Designing a nanobody against a chagasin domain protein

A tryptophan on a surface loop stands out at this site, among stretches rich in glycine and threonine. The target is a proteinase inhibitor I42 chagasin domain-containing protein from Pseudomonadota, possibly just one domain of it, and the binder is a 122-residue nanobody. Every structure and outcome here is computed, and none has experimental confirmation.

Target sequence: MIQDVPKGASTVDAEIGRTLEFALPGGGTTGYRWEARPADGVEVKRLPARPAAAFGSAAPDIFQVTPQRAGDIRLQLELRAPWQAQSAETRVVTLRTR

Starting nanobody: QVQLVESGGGLVQAGGSLRLSCAASGSISSFNQMGWYRQAPGKQRELVAVILRDGSTYYADSVEGRSTISSDNAKNTVYLQLSSLKPEDTAVYYCNAVRLLTDSPLDYLAYWGQGTQVTVSS

Structure prediction before any mutation:
């Protein structure tokens, strides 16, 4: 089940070994893409880019996230382009993992 | 509404050069960025080069050192000079222009040309 990641900080209930899928609004052809910062206790995989689903819109960036330990795990997602050193936007998801 | 028309593609021997042109129907100084993408058969479209409104440029690793992007605001045209061409550069090359609607790069209008074929023979 794919969940949208809201702006800013949010919290999601999670279970060890159970993969969650997160969607973020894609940058389309602007060169901007979401990146996940490495984090201990969680496996994160960005799915390959897909064609846009609708005319005039960018396909979302999809992440598969599998927690590997119990407790709160901070997942930081950053919107970046290759020509910028700083992220344009950051969203944080706290996984409350049991 | 902006139209982008690419030209300059063709068949070239490995080691050769081509200059691609992208003519816009309106002022290119109004865009936040313009760039070139390419798509080889069976592959996803990939970024080649970008030029920003302030004139700064970015190149994908695969073409850095072998390409130059430039603009001529008076002619409303963006160019991509490709040199030392390799068979793996074979692709349809697309011109792209982006206008940001807000400070967020997620809030934009994008314009694409029809593409121009570049074929590099081995």
């Amino acid at each position: 089940m794919i969940q949208d990641v809201p702006k800013g900080a949010s919290t999601v209930d999670a279970e060890i070994g159970r993969t969650l899928e997160f969607a973020l609004p894609g940058g389309g052809t602007t060169g901007y893409r979401w990146e996940a910062r490495p984090a201990d206790g969680v496996e994160v995989k960005r799915l390959p880019a897909r064609p846009a689903a609708a005319f005039g819109s960018a396909a979302p960036d999809i992440f598969q996230v599998t927690p590997q330990r119990a407790g709160d795990i901070r997942l930081q997602l950053e919107l970046r382009a290759p020509w910028q050193a700083q992220s344009a936007e950051t969203r944080v998801v706290t996984l409350r993992t049991r | 509404q902006v139209q982008l028309v690419e030209s300059g593609g063709g068949l070239v021997q490995a080691g050769g050069s081509l200059r691609l042109s992208c003519a816009a129907s309106g002022s290119i100084s109004s865009f936040n960025q313009m760039g070139w993408y390419r798509q080889a058969p069976g592959k996803q479209r990939e970024l080649v080069a970008v030029i920003l409104r302030d004139g700064s440029t970015y190149y994908a690793d695969s073409v850095e050192g072998r390409s130059t992007i430039s603009s001529d605001n008076a002619k409303n045209t963006v160019y991509l000079q490709l040199s030392s061409l390799k068979p793996e550069d074979t692709a349809v090359y697309y011109c792209n222009a982006v206008r940001l609607l807000t400070d967020s790069p997620l809030d934009y209008l994008a314009y694409w040309g029809q593409g121009t074929q570049v074929t590099v023979s081995s």

Numbering runs sequentially along each chain, without an antibody numbering scheme. Each trial makes one change to the baseline, the best design so far.

1. Does changing the binder's Leu52 to Phe, in CDR2, make predicted binding tighter, looser or the same? About the same. Leu52 only grazes the target's Trp83, whereas Phe packs against it, but the binder's Gln33 loses its own packing on that tryptophan. One contact may simply be traded for another. The baseline keeps Leu52.

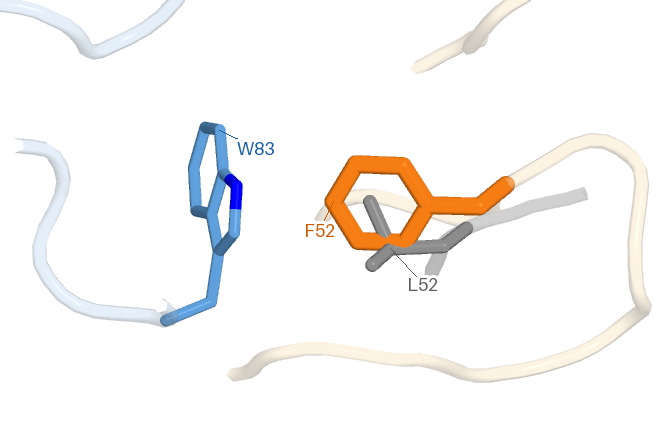
Leu52 to Phe beside the target's Trp83, with the old side chain in gray, the new one in orange and target residues in blue. In every panel, a dashed line is a polar contact in that particular model; only those that persist from model to model count as bonds in the text.

2. Is the target predicted to be held more firmly after changing Leu100 to Phe in CDR3? Yes, more firmly. Leu100 has no consistent contact with the target, while Phe rests on the target's Thr30. The binder's framework Tyr94 also gains packing on the target's Phe55. The broad ring plausibly covers surface that leucine leaves open. Phe100 enters the baseline.

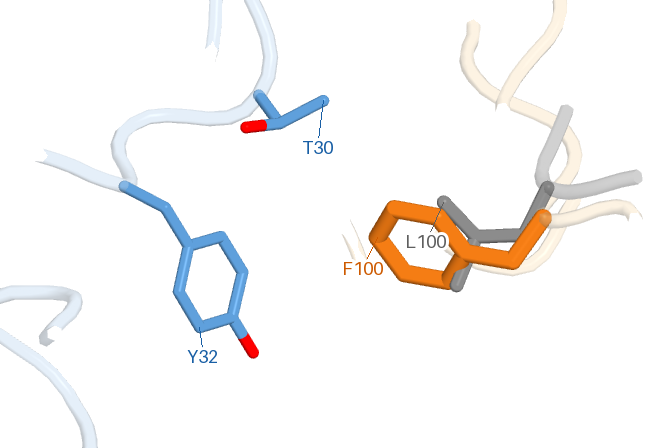
Leu100 to Phe, with the target's Thr30 and Tyr32.

3. Does changing Tyr58 to Leu in CDR2 leave predicted binding intact? No, it impairs it. Tyr58 lies against the target's Pro82 and Trp83, both good partners for a flat aromatic ring. The Leu variant cannot be placed on the target with confidence, so its contacts offer no explanation, and blaming the missing ring is tentative. Tyr58 stays.

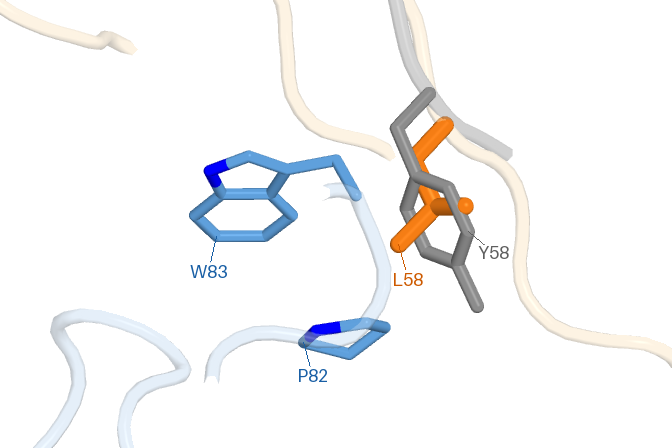
Tyr58 to Leu, with the target's Pro82 and Trp83.

4. Would one expect weaker binding after changing Leu106 to Tyr in CDR3? Yes, weaker binding is predicted. Leu106 packs on the target's nonpolar Pro25 and Leu79. Tyr keeps both, adds packing on the target's Glu89, and hydrogen bonds to Glu89 and Arg91. These extra contacts do not explain the loss, though pulling water away from charged groups may cost more than the new bonds repay. Leu106 is retained.

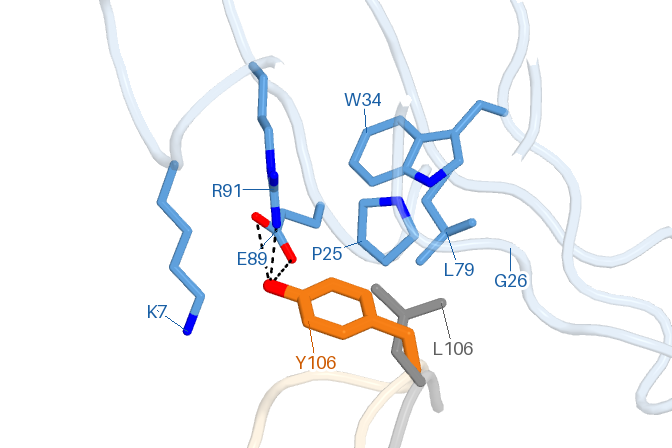
Leu106 to Tyr, with target residues including Pro25, Leu79, Glu89 and Arg91.

5. How does modelled binding compare with the baseline after changing Tyr108 to Phe in CDR3? It is much the same. Both rings lie against the target's Gly27 and Thr30, where glycine's lack of a side chain lets a ring approach the backbone. Tyr108 makes a hydrogen bond to the Gly27 backbone in the starting design but not in this baseline, so its hydroxyl seems dispensable. The baseline keeps Tyr108.

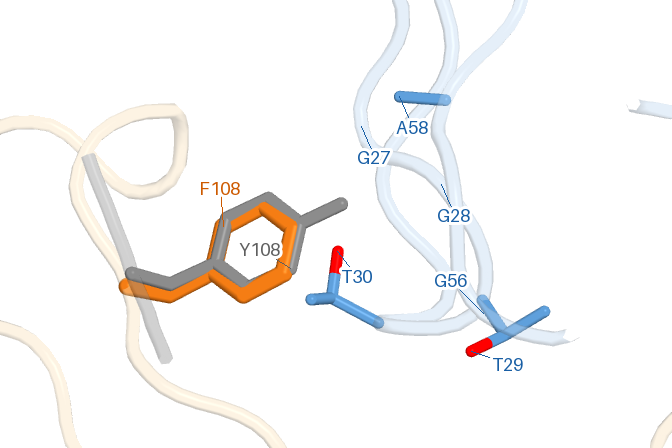
Tyr108 to Phe, with target residues including Gly27, Gly28, Thr29 and Thr30.

6. Is there any predicted binding penalty from changing Tyr58 to Phe in CDR2? None, and no bonus either. Phe covers the target's Pro82 and Trp83 just as Tyr does. Since the two differ only by a hydroxyl, the ring appears to be the useful part. Tyr58 remains in place.

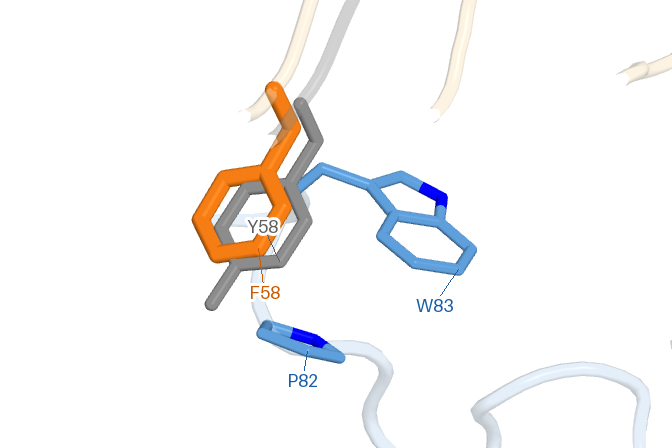
Tyr58 to Phe, with the target's Pro82 and Trp83.

7. What is the verdict on changing Asn96 to Asp in CDR3: tighter, looser or the same predicted binding? Tighter. Both residues hydrogen bond to the target's Thr29, and the binder's Tyr94 actually loses its packing on the target's Phe55. The contacts alone do not account for the gain. One possibility is that a carboxylate accepts a stronger hydrogen bond than an amide of nearly the same shape. Asp96 is carried forward.

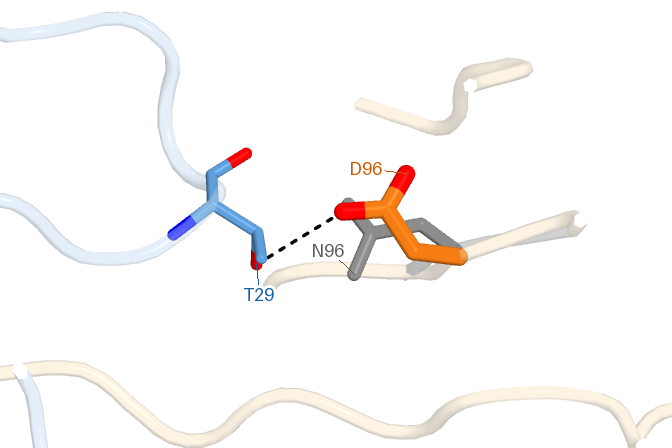
Asn96 to Asp, with the target's Thr29.

8. Does changing Pro105 to Arg in CDR3 give a firmer modelled hold on the target? No, it is about as firm. Pro105 sits against the target's Tyr32, Leu79 and Ala88. Arg gives up Leu79, keeps the other two and hydrogen bonds to Tyr32, on which the binder's Phe100 now packs as well. These gains may offset what is lost with proline. Pro105 stays.

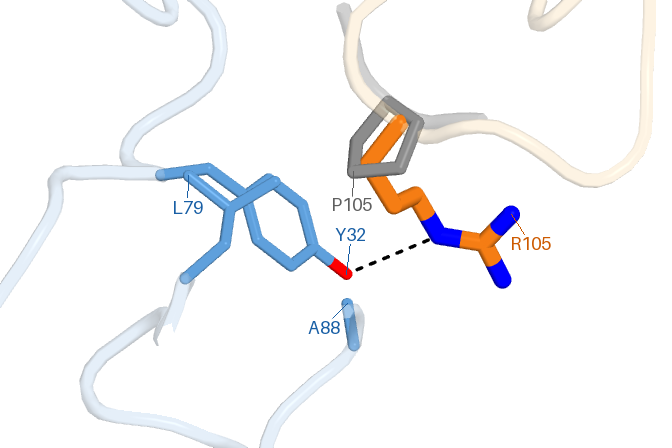
Pro105 to Arg, with the target's Tyr32, Leu79 and Ala88.

9. Does predicted binding survive intact after changing Pro105 to Leu in CDR3? No, it is severely impaired. Like Arg, Leu keeps the target's Tyr32 and Ala88 and loses Leu79, but it adds no hydrogen bond. Proline's compact ring, which also restrains the loop backbone, seems to need some compensation when it is removed. Being hydrophobic is apparently not enough, and Pro105 is kept.

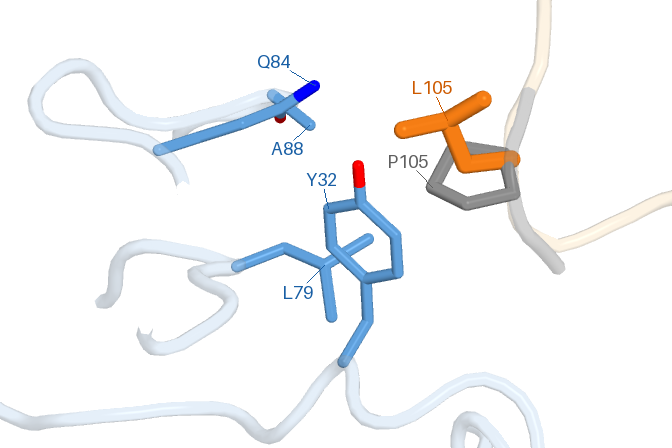
Pro105 to Leu, with the target's Tyr32, Leu79, Gln84 and Ala88.

10. With Asp96 now in the baseline, would one anticipate poorer binding from changing Tyr58 to Leu? Yes, weaker binding is anticipated. This time the model does place Leu, against the target's Pro82 and Trp83, the same partners Tyr has. Given that Phe is tolerated, the likely difference is that a branched side chain matches these rings less well than a flat one. Tyr58 stays.

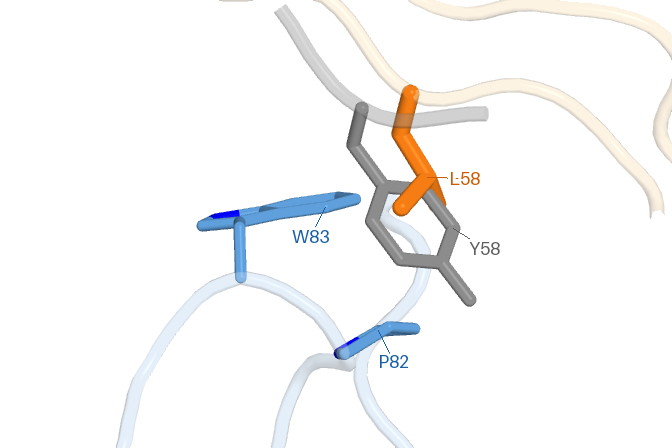
Tyr58 to Leu in the Asp96 design, with the target's Pro82 and Trp83.

11. How does the design compare with the baseline after changing Tyr58 to Asp in CDR2? It is predicted to bind more weakly. Asp still touches the target's Trp83 but no longer reaches Pro82. A short, charged side chain is probably a poor cover for this largely nonpolar surface, and only aromatic residues have held up here. The baseline retains Tyr58.

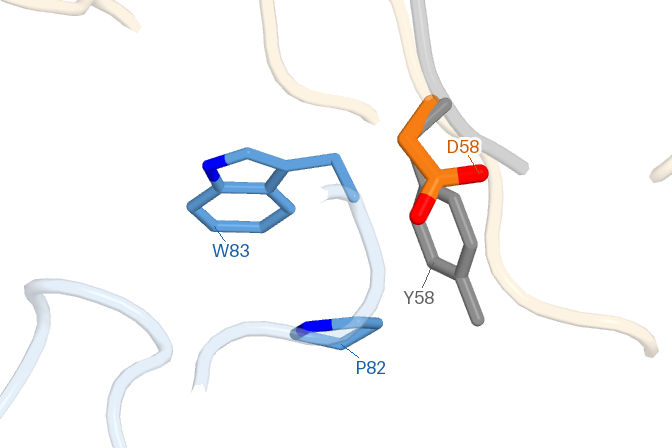
Tyr58 to Asp, with the target's Pro82 and Trp83.

12. Is there a binding penalty for changing Gln33 to Ile in CDR1? None; the prediction is a large bonus. Gln33 hydrogen bonds to the backbone of the target's Thr30 and packs on Trp83, and Ile keeps only the packing. In the binder's framework, Tyr37 gains a hydrogen bond to the target's Gly31 backbone and packing on Phe55, Gln44 gains packing on Ala49, and Trp112 leaves Thr29. A nonpolar neighbor may suit Trp83 better and let the whole nanobody settle more favorably. Ile33 joins the baseline.

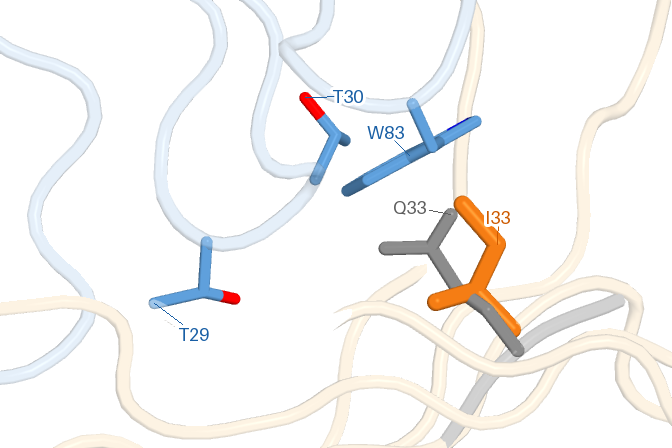
Gln33 to Ile, with the target's Thr29, Thr30 and Trp83.

13. Is predicted binding tighter, looser or the same after changing Asp96 to His in CDR3? Looser. Like Asp, His hydrogen bonds to and packs on the target's Thr29. Elsewhere, the binder's Tyr37 loses its bond to the target's Gly31, Gln44 trades its hold on Ala49 for packing on Pro51, and Trp112 returns to Thr29. The bulkier ring may shift the framework, and it lacks the negative charge that also distinguishes Asp from Asn. Asp96 stays.

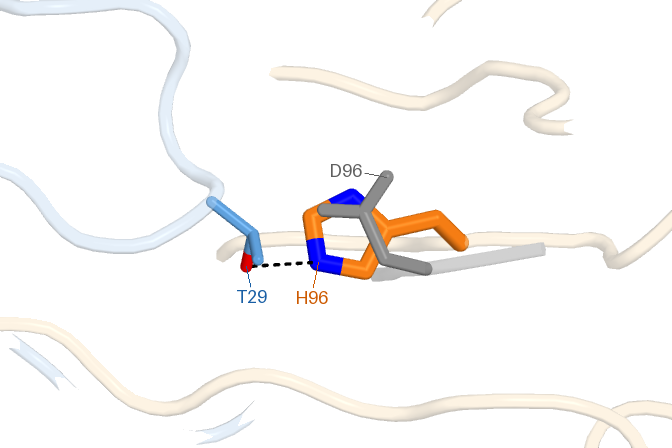
Asp96 to His, with the target's Thr29.

14. Is the target expected to be bound more firmly after changing Tyr108 to Leu in CDR3? No, far less firmly. In this baseline Tyr108 packs on the target's Gly27 and Thr30 and again hydrogen bonds to the Gly27 backbone. Leu keeps only Thr30. The framework contacts gained with Ile33 also vanish, although the binder's Leu47 picks up the target's Trp83 and Trp112 picks up Thr29. Since Phe is tolerated in trial 5, the missing ring is a likelier cause than the missing hydroxyl. Tyr108 is kept.

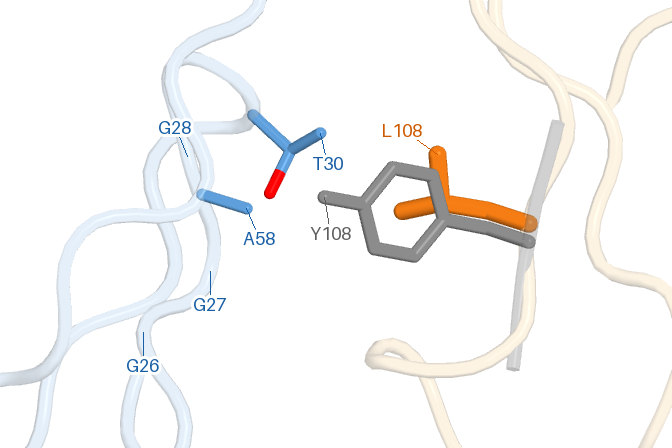
Tyr108 to Leu, with target residues including Gly26, Gly27, Gly28 and Thr30.

15. Does changing Val50 to Leu in CDR2 leave modelled binding intact? No, it does serious harm. Both residues pack on the target's Trp83. With Leu, the binder's Ile33 gains the target's Thr30 and Trp112 gains Thr29, but Tyr37 loses Gly31 and Phe55, and Gln44 stops packing on Ala49. Space beside the tryptophan may be so tight that one extra carbon displaces the nanobody. Val50 remains.

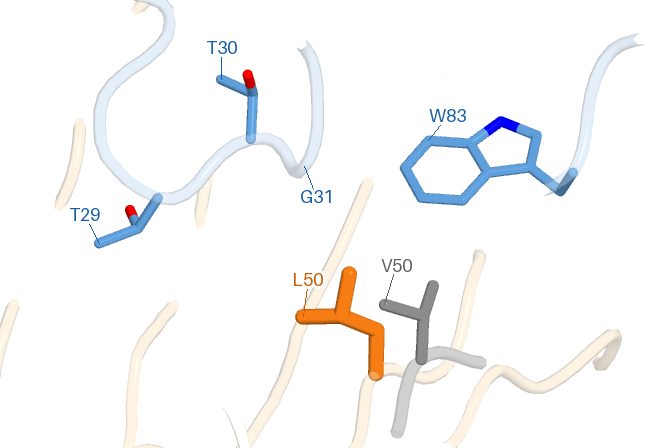
Val50 to Leu, with the target's Thr29, Thr30, Gly31 and Trp83.

16. Would one expect weaker binding from changing Leu52 to Asn in CDR2? Yes, much weaker binding is predicted. In this baseline Leu52 packs on the target's Trp83, which Asn hardly reaches. The binder's Tyr37 and Gln44 lose their packing on the target's Phe55 and Ala49, and Arg45 loses a hydrogen bond to the Gly28 backbone, while Trp112 gains Thr29. Together with the neutral result for Phe, this suggests that the position needs a sizable nonpolar side chain. Leu52 stays.

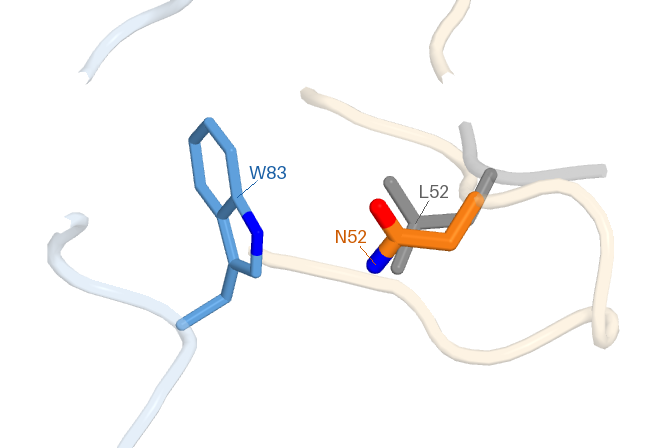
Leu52 to Asn, with the target's Trp83.

17. How does predicted binding compare with the baseline after changing Phe100 to Tyr in CDR3? It is far weaker. Phe100 rests on the target's Thr30, whereas Tyr loses that contact and only brushes Tyr32. The added hydroxyl may lack room or a partner and push the ring out of place. Leu also fails to settle on Thr30, so the fit seems particular to Phe, which is retained.

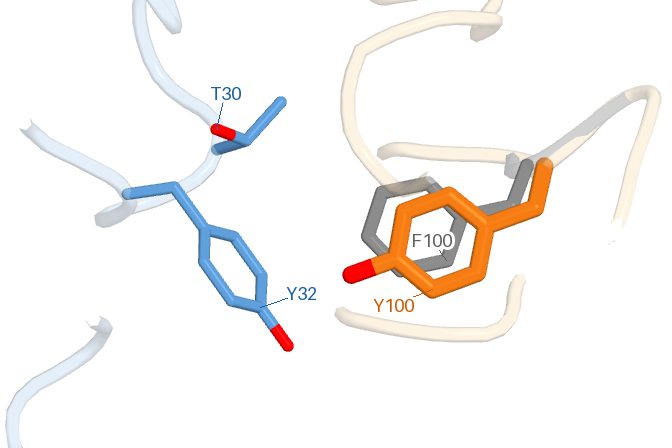
Phe100 to Tyr, with the target's Thr30 and Tyr32.

The best design overall comes from trial 12 and carries Leu100 to Phe, Asn96 to Asp and Gln33 to Ile. It is predicted to bind far better than the starting nanobody, with a confidently modelled interface.

Final nanobody: QVQLVESGGGLVQAGGSLRLSCAASGSISSFNIMGWYRQAPGKQRELVAVILRDGSTYYADSVEGRSTISSDNAKNTVYLQLSSLKPEDTAVYYCDAVRFLTDSPLDYLAYWGQGTQVTVSS

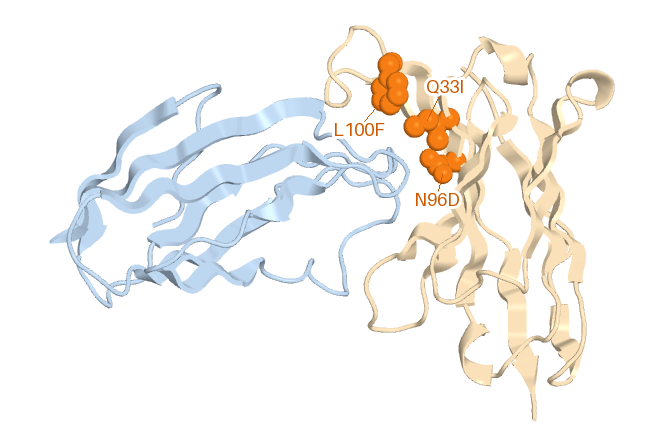
The whole final complex, with the target in pale blue, the binder in pale orange and the side chains that differ from the start as orange spheres.

Around the target's Pro82 and Trp83, the predictions favor a closely fitted nonpolar surround: Ile at binder position 33, the small Val at 50, Leu or Phe at 52, and Tyr or Phe at 58. They disfavor a longer side chain at 50, a polar one at 52, and Leu or Asp at 58.

Along the target's loop from Gly27 to Thr30, they favor Asp at binder position 96 to bond with Thr29, Phe at 100 to cover Thr30, and an aromatic ring at 108 against Gly27. His at 96, Tyr at 100 and Leu at 108 are best avoided. Near the target's Leu79, they favor Pro at 105, where Arg is tolerated but Leu is not, and Leu over Tyr at 106.

The binder's framework Tyr37, Gln44, Arg45, Tyr94 and Trp112 complete the modelled interface through backbone hydrogen bonds and packing, much of it on the target's Phe55. These positions are untested, but several unfavorable changes disturb their contacts from a distance. Overall, the predictions favor side chains of the right size and shape over those that merely add contacts.